# Mutating an antibody against an Actinomadura zinc-ribbon protein

An arginine sits between a proline and a cysteine in a short loop of the target, a zinc-ribbon domain-containing protein from Actinomadura. That loop, the neighboring strands and a second cysteine-bearing loop form the site for an antibody Fv.

Target sequence: MGVENGPTSNERWRFHCPRCVWTWEQVFEARQSGAHTAWYYDGLPSQPPWIDPGCPTCGAVAKAFPGGIGEATAQP

Starting design: VH: QVQLVQSGAEVKKPGSSVKVSCKASGGTLGNYPVSWVRQAPGQGLEWMGGIVITYDTTNYAQKFQGRVTITADESTSTAYMELSSLRSEDTAVYYCARRFDRDSYYDSDEGEGMEIWGQGTTVTVSS VL: QSALTQPASVSASPGQSITISCTGTSSDVGNNPYVSWYQQHPGKAPKLLIFDVSKRPSGVSHRFSGSKSGNTASLTISGLQAEDEADYYCSSVSDDAELVFGTGTKVTVL

Backbone model:
């Protein structure tokens, strides 16, 4: 059950640094395998976008949100 | 020691634009985030937006989206903030600040990571 | 985006201690470990006093300390001195990626 044989999608995520107010975007590939999602960034295995992303300028743990910069947030 | 030196005071008419400069002296703006913050007379601090020069990326406060443009010239270590469609409520002191930055692999150089503010630029908007 | 709430003014005599509160929401102060405090003397630019809730930049007196509980950050000034008379602002980054300042507190040394 470790194979990645389900649907894939490219997901745009936005990040901001809660210390230095910098924002950026990254595009991740999400591959479904049964009930699990495998994440990829730049073709390599990656942690999920929300797991401890680092701010490139100050090293703080960034906040991660689905969708690109300037897109409305579809929150409950 | 690095200082941020801003352009001089300006008097503007409503409907015009103003462009304030912020130059690093004795150092660079380099990889450090630069924010623009204003303060109307007798009022508090209000963040307008900022830029990370190395990545040429900007972030604007929603209140100023569409009226503010923040740019930088890395070769002269100068950041700029332009505010258009000025109103009397835009009368304020405008500050630039080089934001706190991460140490590379060590967090021991407090001097390099310190936040530095410019002296402020008074912009008066009157008819 | 609403400003963080601070008392408008606080006064005390030299040598006393004061505490300034900074109250936000879970989407700024509450879930953000990077609250900062600034001191501003009249006619001067703000100066960073505290970052990351409780850390002091080099050159800032140990008389200044910071803490946070829930949605409220606090700045304490012990051993109050005349030069501490200034305006004080907290700041936090909101979940909307905006730097939000507090309403400001004027400290008067009696």
């Amino acid at each position: 059950m470790g194979v990645e044989n389900g649907p894939t999608s490219n997901e745009r995520w936005r990040f901001h640094c809660p210390r230095c107010v910098w924002t950026w975007e990254q595009v991740f590939e999400a591959r479904q395998s049964g009930a699990h999602t495998a994440w990829y960034y730049d073709g390599l295995p990656s942690q999920p976008p929300w797991i401890d992303p680092g701010c490139p300028t100050c090293g703080a743990v960034a906040k991660a949100f689905p969708g690109g910069i300037g897109e409305a947030t579809a929150q409950p | 020691q690095v200082q941020l030196v801003q352009s001089g005071a300006e008097v503007k008419k409503p409907g015009s634009s103003v462009k304030v400069s912020c130059k690093a002296s004795g150092g660079t703006l380099g990889n450090y985030p630069v924010s623009w913050v204003r303060q109307a007379p007798g009022q508090g601090l209000e963040w307008m937006g900022g830029i990370v020069i190395t990545y040429d990326t900007t972030n604007y406060a929603q209140k100023f989206q569409g009226r503010v443009t923040i740019t930088a010239d890395e070769s002269t270590s100068t950041a700029y903030m332009e505010l258009s469609s000025l109103r009397s409520e835009d009368t304020a002191v405008y500050y630039c600040a080089r934001r706190f930055d991460r140490d590379s692999y060590y967090d021991s150089d407090e001097g390099e990571g310190m936040e530095i503010w410019g002296q402020g630029t008074t912009v008066t908007v009157s008819s | 985006q609403s400003a963080l709430t601070q008392p408008a003014s606080v006064s005390a005599s030299p040598g006393q201690s004061i505490t300034i509160s900074c109250t936000g929401t879970s989407s700024d102060v509450g879930n953000n470990p990077y609250v900062s405090w600034y001191q501003q003397h009249p006619g001067k630019a703000p100066k960073l006093l505290i970052f990351d809730v409780s850390k002091r930049p080099s050159g800032v007196s140990h008389r200044f300390s910071g803490s946070k509980s829930g949605n409220t950050a606090s700045l304490t000034i012990s051993g109050l001195q005349a030069e501490d008379e200034a305006d004080y602002y907290c700041s936090s980054v909101s979940d909307d990626a905006e730097l939000v300042f507090g309403t400001g507190t004027k400290v008067t040394v009696l």

All structures and binding changes here come from a computer model's assessment of each variant's interface, and none is measured. Numbering runs sequentially along each chain, without an antibody numbering scheme. Each round mutates the template, meaning the best design so far.

## Round 1: heavy-chain Y55→Q + light-chain D52→E

Problem: Heavy-chain Y55 in CDR-H2 rests against target W22, P56 and T57, while light-chain D52 in CDR-L2 forms a salt bridge with target R19. What do glutamine and a longer acid do?

Solution: The pair is predicted to diminish binding sharply, and no reliable pose emerges. Lost ring packing or a displaced charge could be responsible. The starting design remains the template.

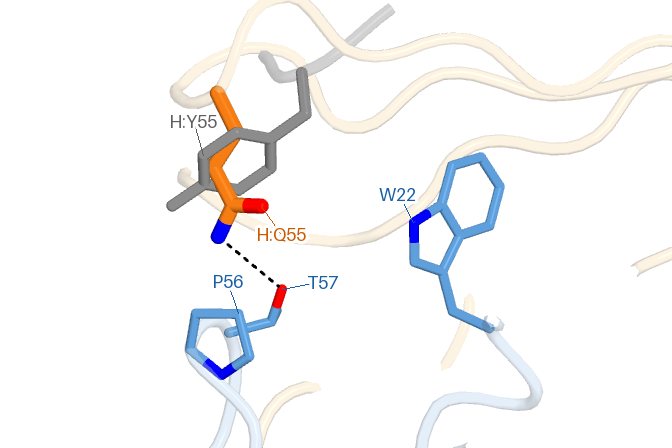
Heavy-chain Y55→Q near target W22, P56 and T57, with the old side chain gray, the new one orange and target residues blue. These views use one predicted model apiece and draw its polar contacts as dashes; only those that persist from model to model count as bonds in the text.

## Round 2: light-chain V93→N + D95→N

Problem: In CDR-L3, light-chain V93 touches target P18 and V21, and light-chain D95 pairs with target K63. Can asparagines take over?

Solution: They are computed to be strongly unfavorable, leaving the complex uncertain. A neutral, polar amide may substitute poorly for either a hydrophobic contact or a charge.

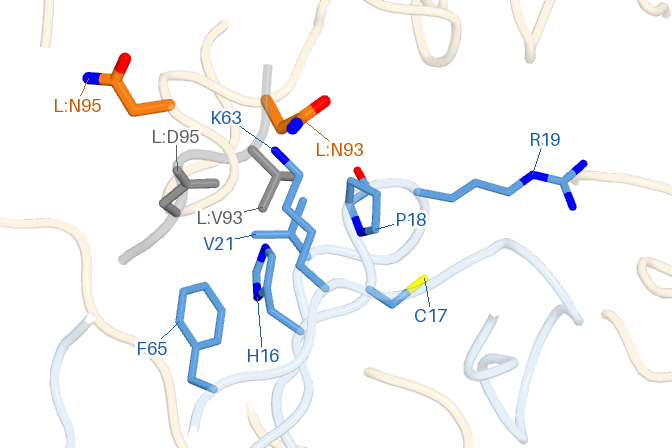
Light-chain V93→N + D95→N with target residues including P18, V21 and K63.

## Round 3: heavy-chain T54→V + D101→K

Problem: Heavy-chain T54 in CDR-H2 has no lasting target contact, and heavy-chain D101 in CDR-H3 grazes target T57 and C58. Does removing a hydroxyl and reversing a charge matter?

Solution: Predicted binding is essentially unchanged, and the template stays. Valine remains clear of the target and lysine grazes the same residues, suggesting that both are peripheral.

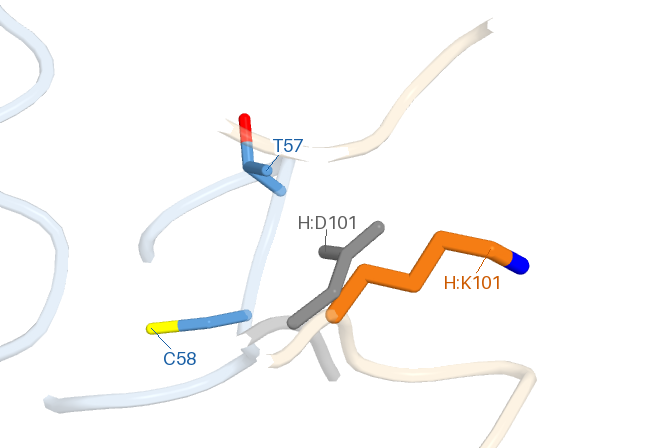
Heavy-chain D101→K beside target T57 and C58.

## Round 4: light-chain Y34→E + A97→L

Problem: Light-chain Y34 in CDR-L1 lies against target P18, R19 and A60, and light-chain A97 in CDR-L3 meets target H16. How do an acid and a larger hydrophobe fare?

Solution: Together they are predicted to diminish binding. Glutamate gains a salt bridge to target R19 but loses A60, while leucine reaches target F65 as well as H16. Light-chain V93 loses target V21, and light-chain D95 loses its bridge to target K63. These losses may outweigh the gains.

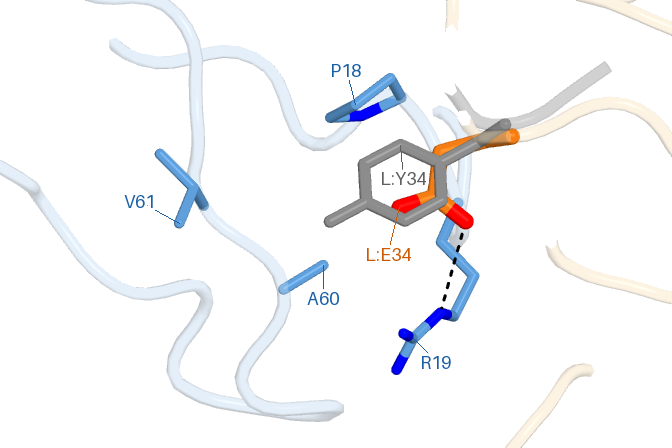
Light-chain Y34→E with target P18, R19, A60 and V61.

## Round 5: heavy-chain D101→V + light-chain S94→R

Problem: Heavy-chain D101 skims target T57 and C58, while the backbone of light-chain S94 in CDR-L3 hydrogen-bonds to target H16. What follows from valine and arginine?

Solution: The combination is computed to be unfavorable. Valine contacts target R19, and heavy-chain D103 gains a salt bridge to it, but the new arginine only brushes target H16. Losing that hydrogen bond may cost more than the additions supply.

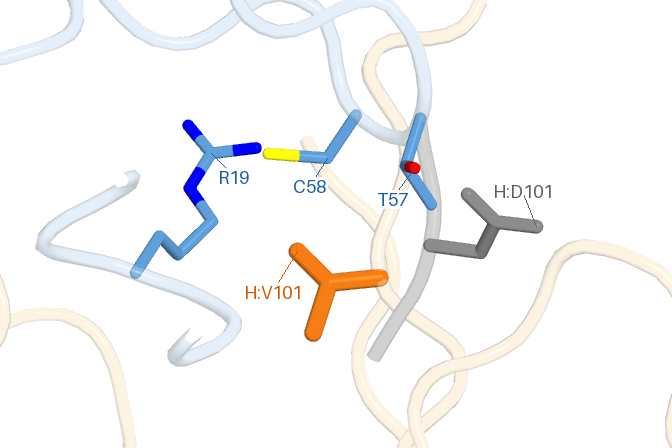
Heavy-chain D101→V among target R19, T57 and C58.

## Round 6: heavy-chain D103→G + E110→D

Problem: Neither of these CDR-H3 acids touches the target consistently. What if one is removed and the other shortened?

Solution: The computed effect is about neutral, so neither mutation is kept. Heavy-chain F100 picks up target C20, but both mutated positions stay out of steady contact, which probably explains the tolerance.

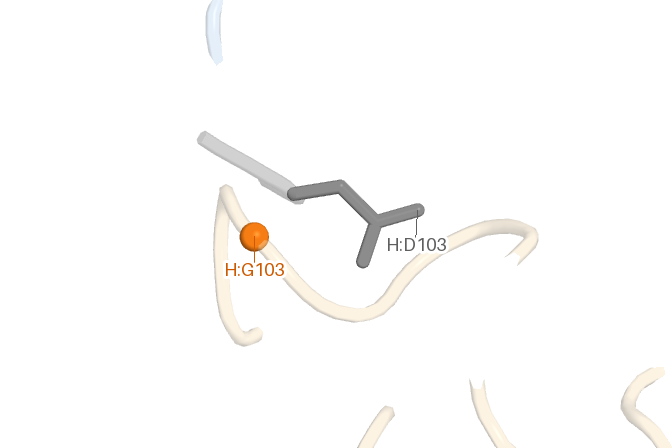
Heavy-chain D103→G, with no target residue near enough to draw.

## Round 7: light-chain N32→V + L99→T

Problem: Light-chain N32 in CDR-L1 hydrogen-bonds to the backbone of target P18, and light-chain L99 in CDR-L3 leans on target V21. Can the polar and nonpolar roles be exchanged?

Solution: The exchange is predicted to diminish binding greatly, with no dependable pose. Valine's side chain cannot hydrogen-bond and threonine offers less hydrophobic surface, so either could be at fault.

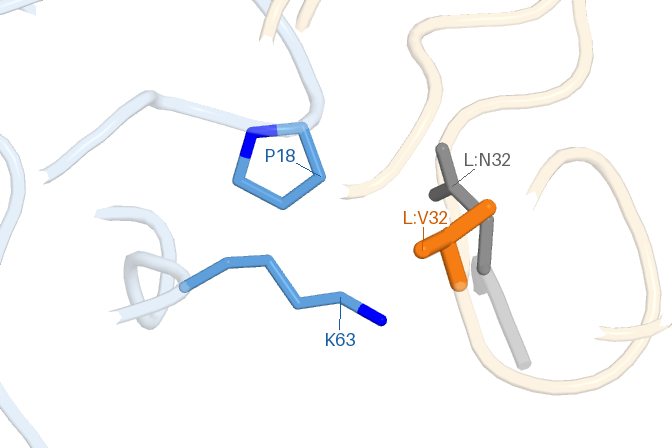
Light-chain N32→V overlaid on the template's pose, with target P18 and K63.

## Round 8: heavy-chain V52→L + light-chain D95→Q

Problem: Heavy-chain V52 in CDR-H2 touches target W22, and light-chain D95 bridges to target K63. What do two longer, uncharged side chains bring?

Solution: A strongly unfavorable result is computed, and the antibody's placement is unresolved. As in round 2, the charge facing target K63 disappears, a plausible shared cause that neither round isolates.

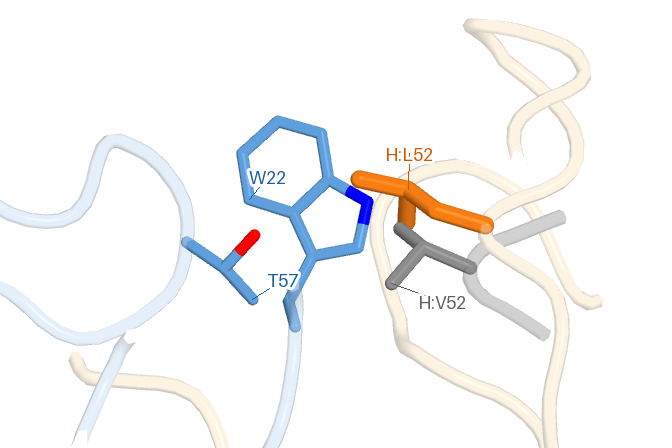
Heavy-chain V52→L near target W22 and T57.

## Round 9: heavy-chain Y55→R + light-chain L99→F

Problem: Heavy-chain Y55 contacts target W22, P56 and T57, and light-chain L99 contacts target V21. How do arginine and phenylalanine compare?

Solution: They are predicted to diminish binding severely. Phenylalanine might crowd target V21, but without a trustworthy pose the cause stays open.

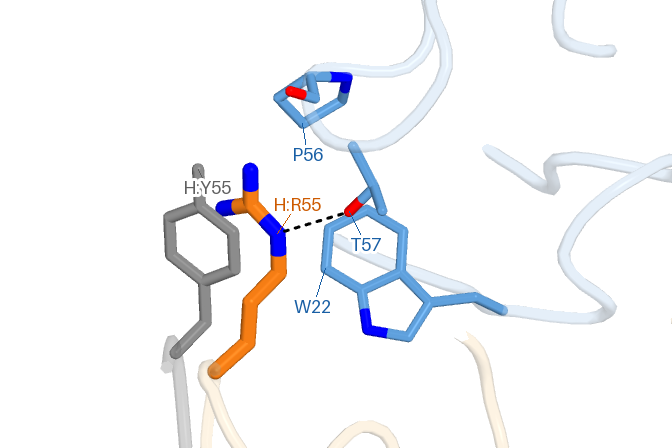
Heavy-chain Y55→R with target W22, P56 and T57.

## Round 10: heavy-chain V52→Y + light-chain N31→S

Problem: Heavy-chain V52 sits against target W22, while light-chain N31 in CDR-L1 hydrogen-bonds through its backbone to target K63. What happens when the first grows and the second shrinks?

Solution: This pair is predicted to boost binding and becomes the template. Tyrosine keeps target W22 and adds packing and a hydrogen bond to target T57, while serine preserves the backbone bond. Heavy-chain P33 and F100 gain target W22 and C58, respectively. Tyrosine's reach to the second loop is a plausible explanation, though serine's share is unknown.

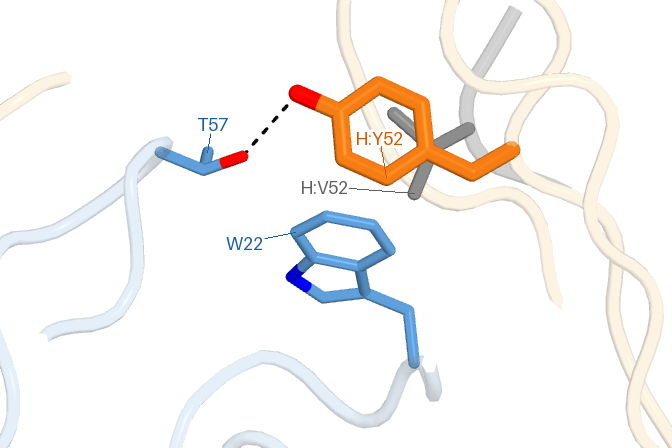
Heavy-chain V52→Y near target W22 and T57.

## Round 11: heavy-chain T57→S + R99→G

Problem: Heavy-chain T57 in CDR-H2 hydrogen-bonds to the backbone of target T23. Heavy-chain R99 in CDR-H3 bonds to the backbone of target R19 and touches target V21. Do smaller residues suit these places?

Solution: Trimming both is computed to be highly unfavorable, and no convincing pose results. Glycine removes arginine's whole side chain and may loosen CDR-H3, although serine could also contribute.

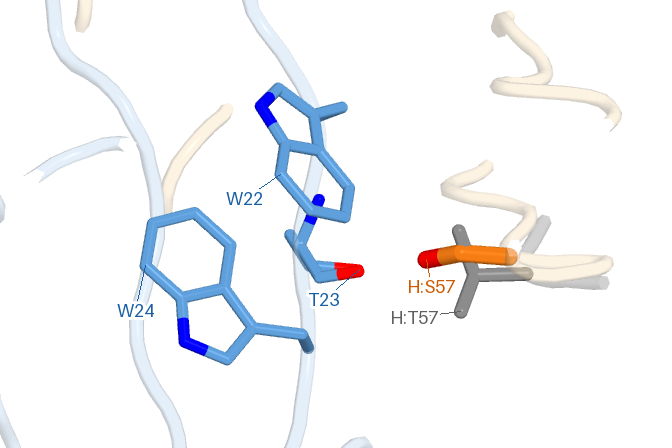
Heavy-chain T57→S overlaid on the template's pose, with target W22, T23 and W24.

## Round 12: light-chain Y34→E + A97→R

Problem: Light-chain Y34 covers target P18, R19 and A60, and light-chain A97 touches target H16. What does placing a charge at each do?

Solution: Binding is predicted to diminish steeply, with the pose left uncertain. Losing the tyrosine ring may hurt, as in round 4, but both the accompanying mutation and the template differ here.

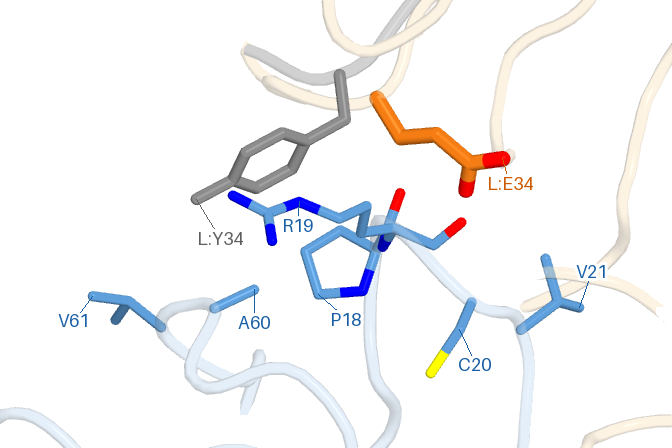
Light-chain Y34→E overlaid on the template's pose, with target residues including P18, R19 and A60.

## Round 13: heavy-chain F100→A + light-chain Y34→F

Problem: Heavy-chain F100 in CDR-H3 spans target R19, C20 and C58, and light-chain Y34 meets target P18, R19 and A60. What if one loses its ring and the other its hydroxyl?

Solution: The change is computed to be very unfavorable and yields no reliable complex. Lost packing around target R19 is a likely reason, but the hydroxyl may matter too.

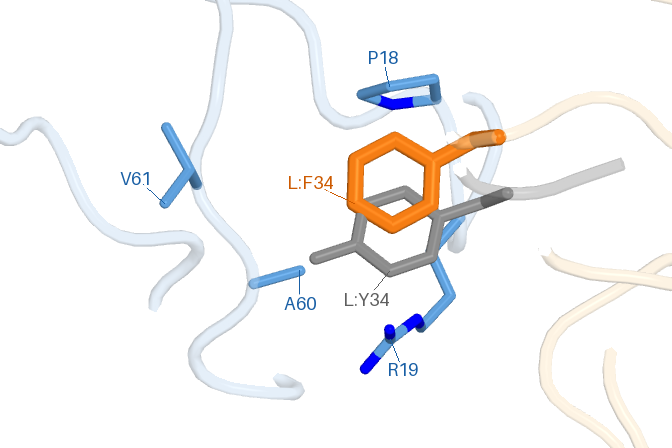
Light-chain Y34→F beside target P18, R19, A60 and V61.

## Round 14: heavy-chain Y55→F + light-chain Y34→Q

Problem: Heavy-chain Y55 now touches target W22 and P56, while light-chain Y34 lies on target P18, R19 and A60. Can phenylalanine and glutamine replace these tyrosines?

Solution: The replacements are predicted to diminish binding drastically, without a settled pose. Ring loss at light-chain Y34 is the larger chemical change and so the likelier cause.

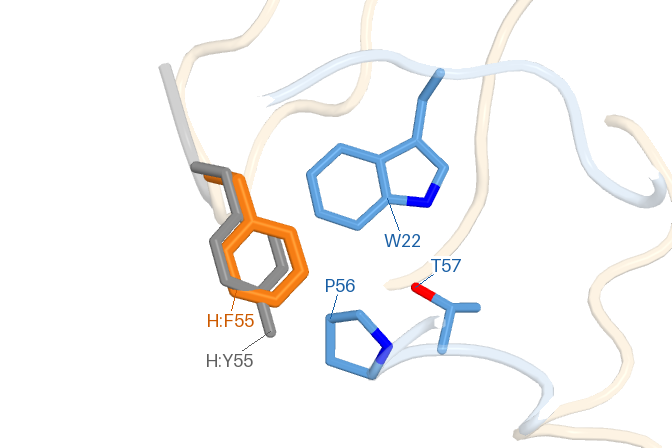
Heavy-chain Y55→F overlaid on the template's pose, with target W22, P56 and T57.

## Round 15: heavy-chain Y55→I + S104→G

Problem: Heavy-chain Y55 rests on target W22 and P56, and heavy-chain S104 in CDR-H3 just reaches target R19. How do isoleucine and glycine fare?

Solution: They are computed to be unfavorable. Isoleucine retains only target W22, and glycine has no lasting contact. Heavy-chain T57 trades its bond to target T23 for contact with target W22, and heavy-chain N59 bonds to the backbone of target V21. Heavy-chain P33 and F100 lose their round 10 gains, suggesting a shift toward a poorer fit.

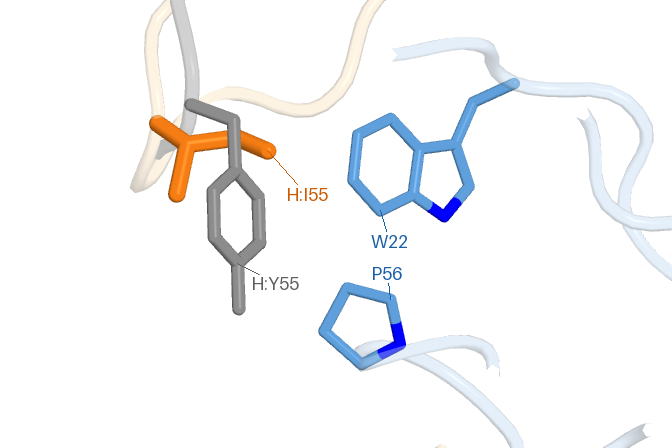
Heavy-chain Y55→I with target W22 and P56.

## Round 16: light-chain Y34→W + D52→N

Problem: Light-chain Y34 touches target P18, R19 and A60, and light-chain D52 balances that arginine's charge. What do a larger ring and a neutral amide do?

Solution: They are predicted to diminish binding heavily, and no credible pose is found. Asparagine cannot form the salt bridge, and tryptophan may be too bulky.

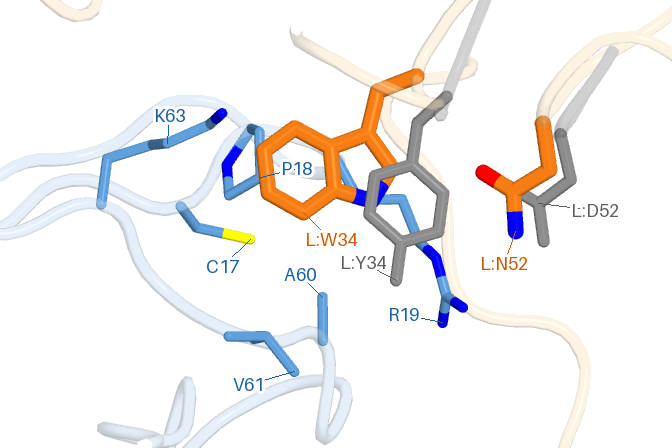
Light-chain Y34→W + D52→N overlaid on the template's pose, with target residues including P18, R19 and A60.

## Round 17: heavy-chain Y55→K + R102→T

Problem: Heavy-chain Y55 contacts target W22 and P56. Heavy-chain R102 in CDR-H3, which meets target T57 and C58 in the starting design, has no steady contact in this template. What comes of lysine and threonine?

Solution: The pair is computed to be favorable and is carried into the template. Lysine lies against target W22, threonine brushes target C58, and light-chain Y34 gains a hydrogen bond to the backbone of target V61. Heavy-chain T57 loses its bond to target T23, and light-chain V93 loses target V21. Lysine can suit an aromatic face, but so can the arginine of round 9, and these mixed contacts do not clearly explain the gain.

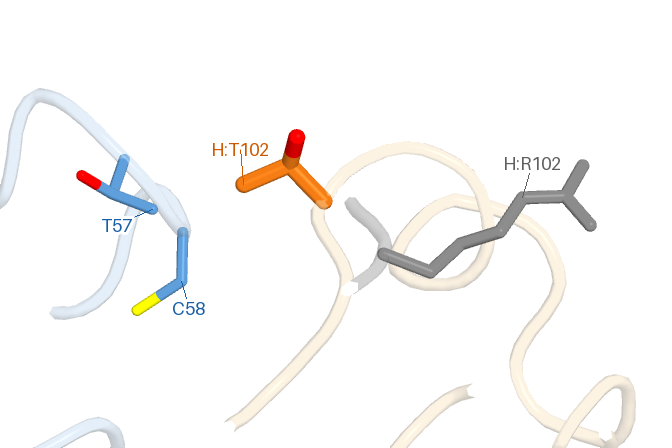
Heavy-chain R102→T beside target T57 and C58.

## Round 18: light-chain D52→E + S94→P

Problem: Light-chain D52 pairs with target R19, and the backbone of light-chain S94 bonds to target H16. How do a longer acid and a rigid proline affect them?

Solution: The outcome is computed to be strongly unfavorable, with no clear pose. Proline lacks a backbone NH and may distort CDR-L3, while glutamate may misplace the charge, as suspected in round 1.

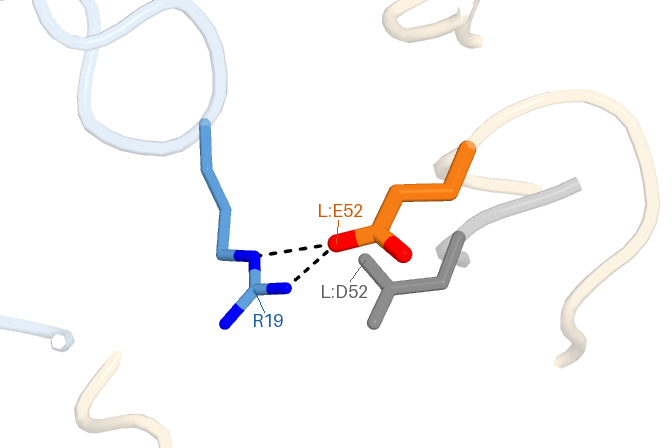
Light-chain D52→E next to target R19.

## Heavy-chain V52→Y + Y55→K + R102→T + light-chain N31→S

The best design combines the mutations of rounds 10 and 17. Together they are predicted to boost binding greatly over the start, with moderate confidence in the modelled interface.

Final design: VH: QVQLVQSGAEVKKPGSSVKVSCKASGGTLGNYPVSWVRQAPGQGLEWMGGIYITKDTTNYAQKFQGRVTITADESTSTAYMELSSLRSEDTAVYYCARRFDTDSYYDSDEGEGMEIWGQGTTVTVSS VL: QSALTQPASVSASPGQSITISCTGTSSDVGSNPYVSWYQQHPGKAPKLLIFDVSKRPSGVSHRFSGSKSGNTASLTISGLQAEDEADYYCSSVSDDAELVFGTGTKVTVL

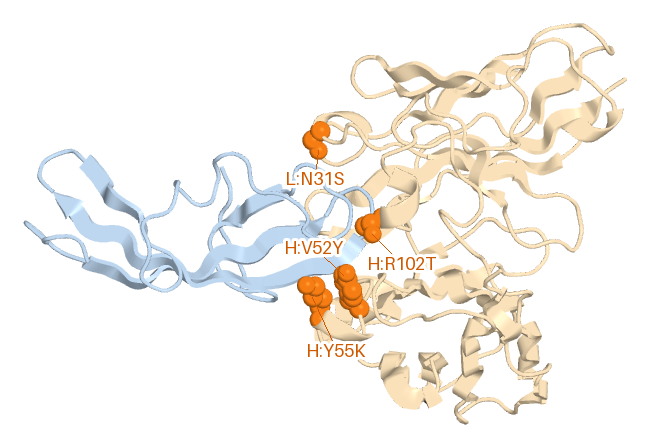
The whole final complex, with the target pale blue, the binder pale orange and side chains that differ from the start as orange spheres.

## What this target wants from a binder

The predictions favor surrounding target R19 with a short acid at light-chain 52, tyrosine at light-chain 34, phenylalanine at heavy-chain 100 and an arginine at heavy-chain 99 that bonds to its backbone. Target P18 and V21 suit the hydrophobic light-chain V93 and L99 and heavy-chain W47, with light-chain N32 bonding to the proline's backbone.

Near target W22, the favored design has a tyrosine at heavy-chain 52 that also reaches target T57, and lysine at heavy-chain 55, accompanied by threonine at heavy-chain 102. Serines at light-chain 31 and 94 allow backbone bonds to target K63 and H16. The predictions also favor keeping light-chain D95, although in the final model it rests on target F65 instead of pairing with target K63.

Variants that alter the side chains enclosing target R19, replace the aliphatic residues near target P18 and V21, or put arginine or proline at light-chain 94 are all predicted to diminish binding. Because the mutations come in pairs, these cautions are firmer for the combinations than for any single residue.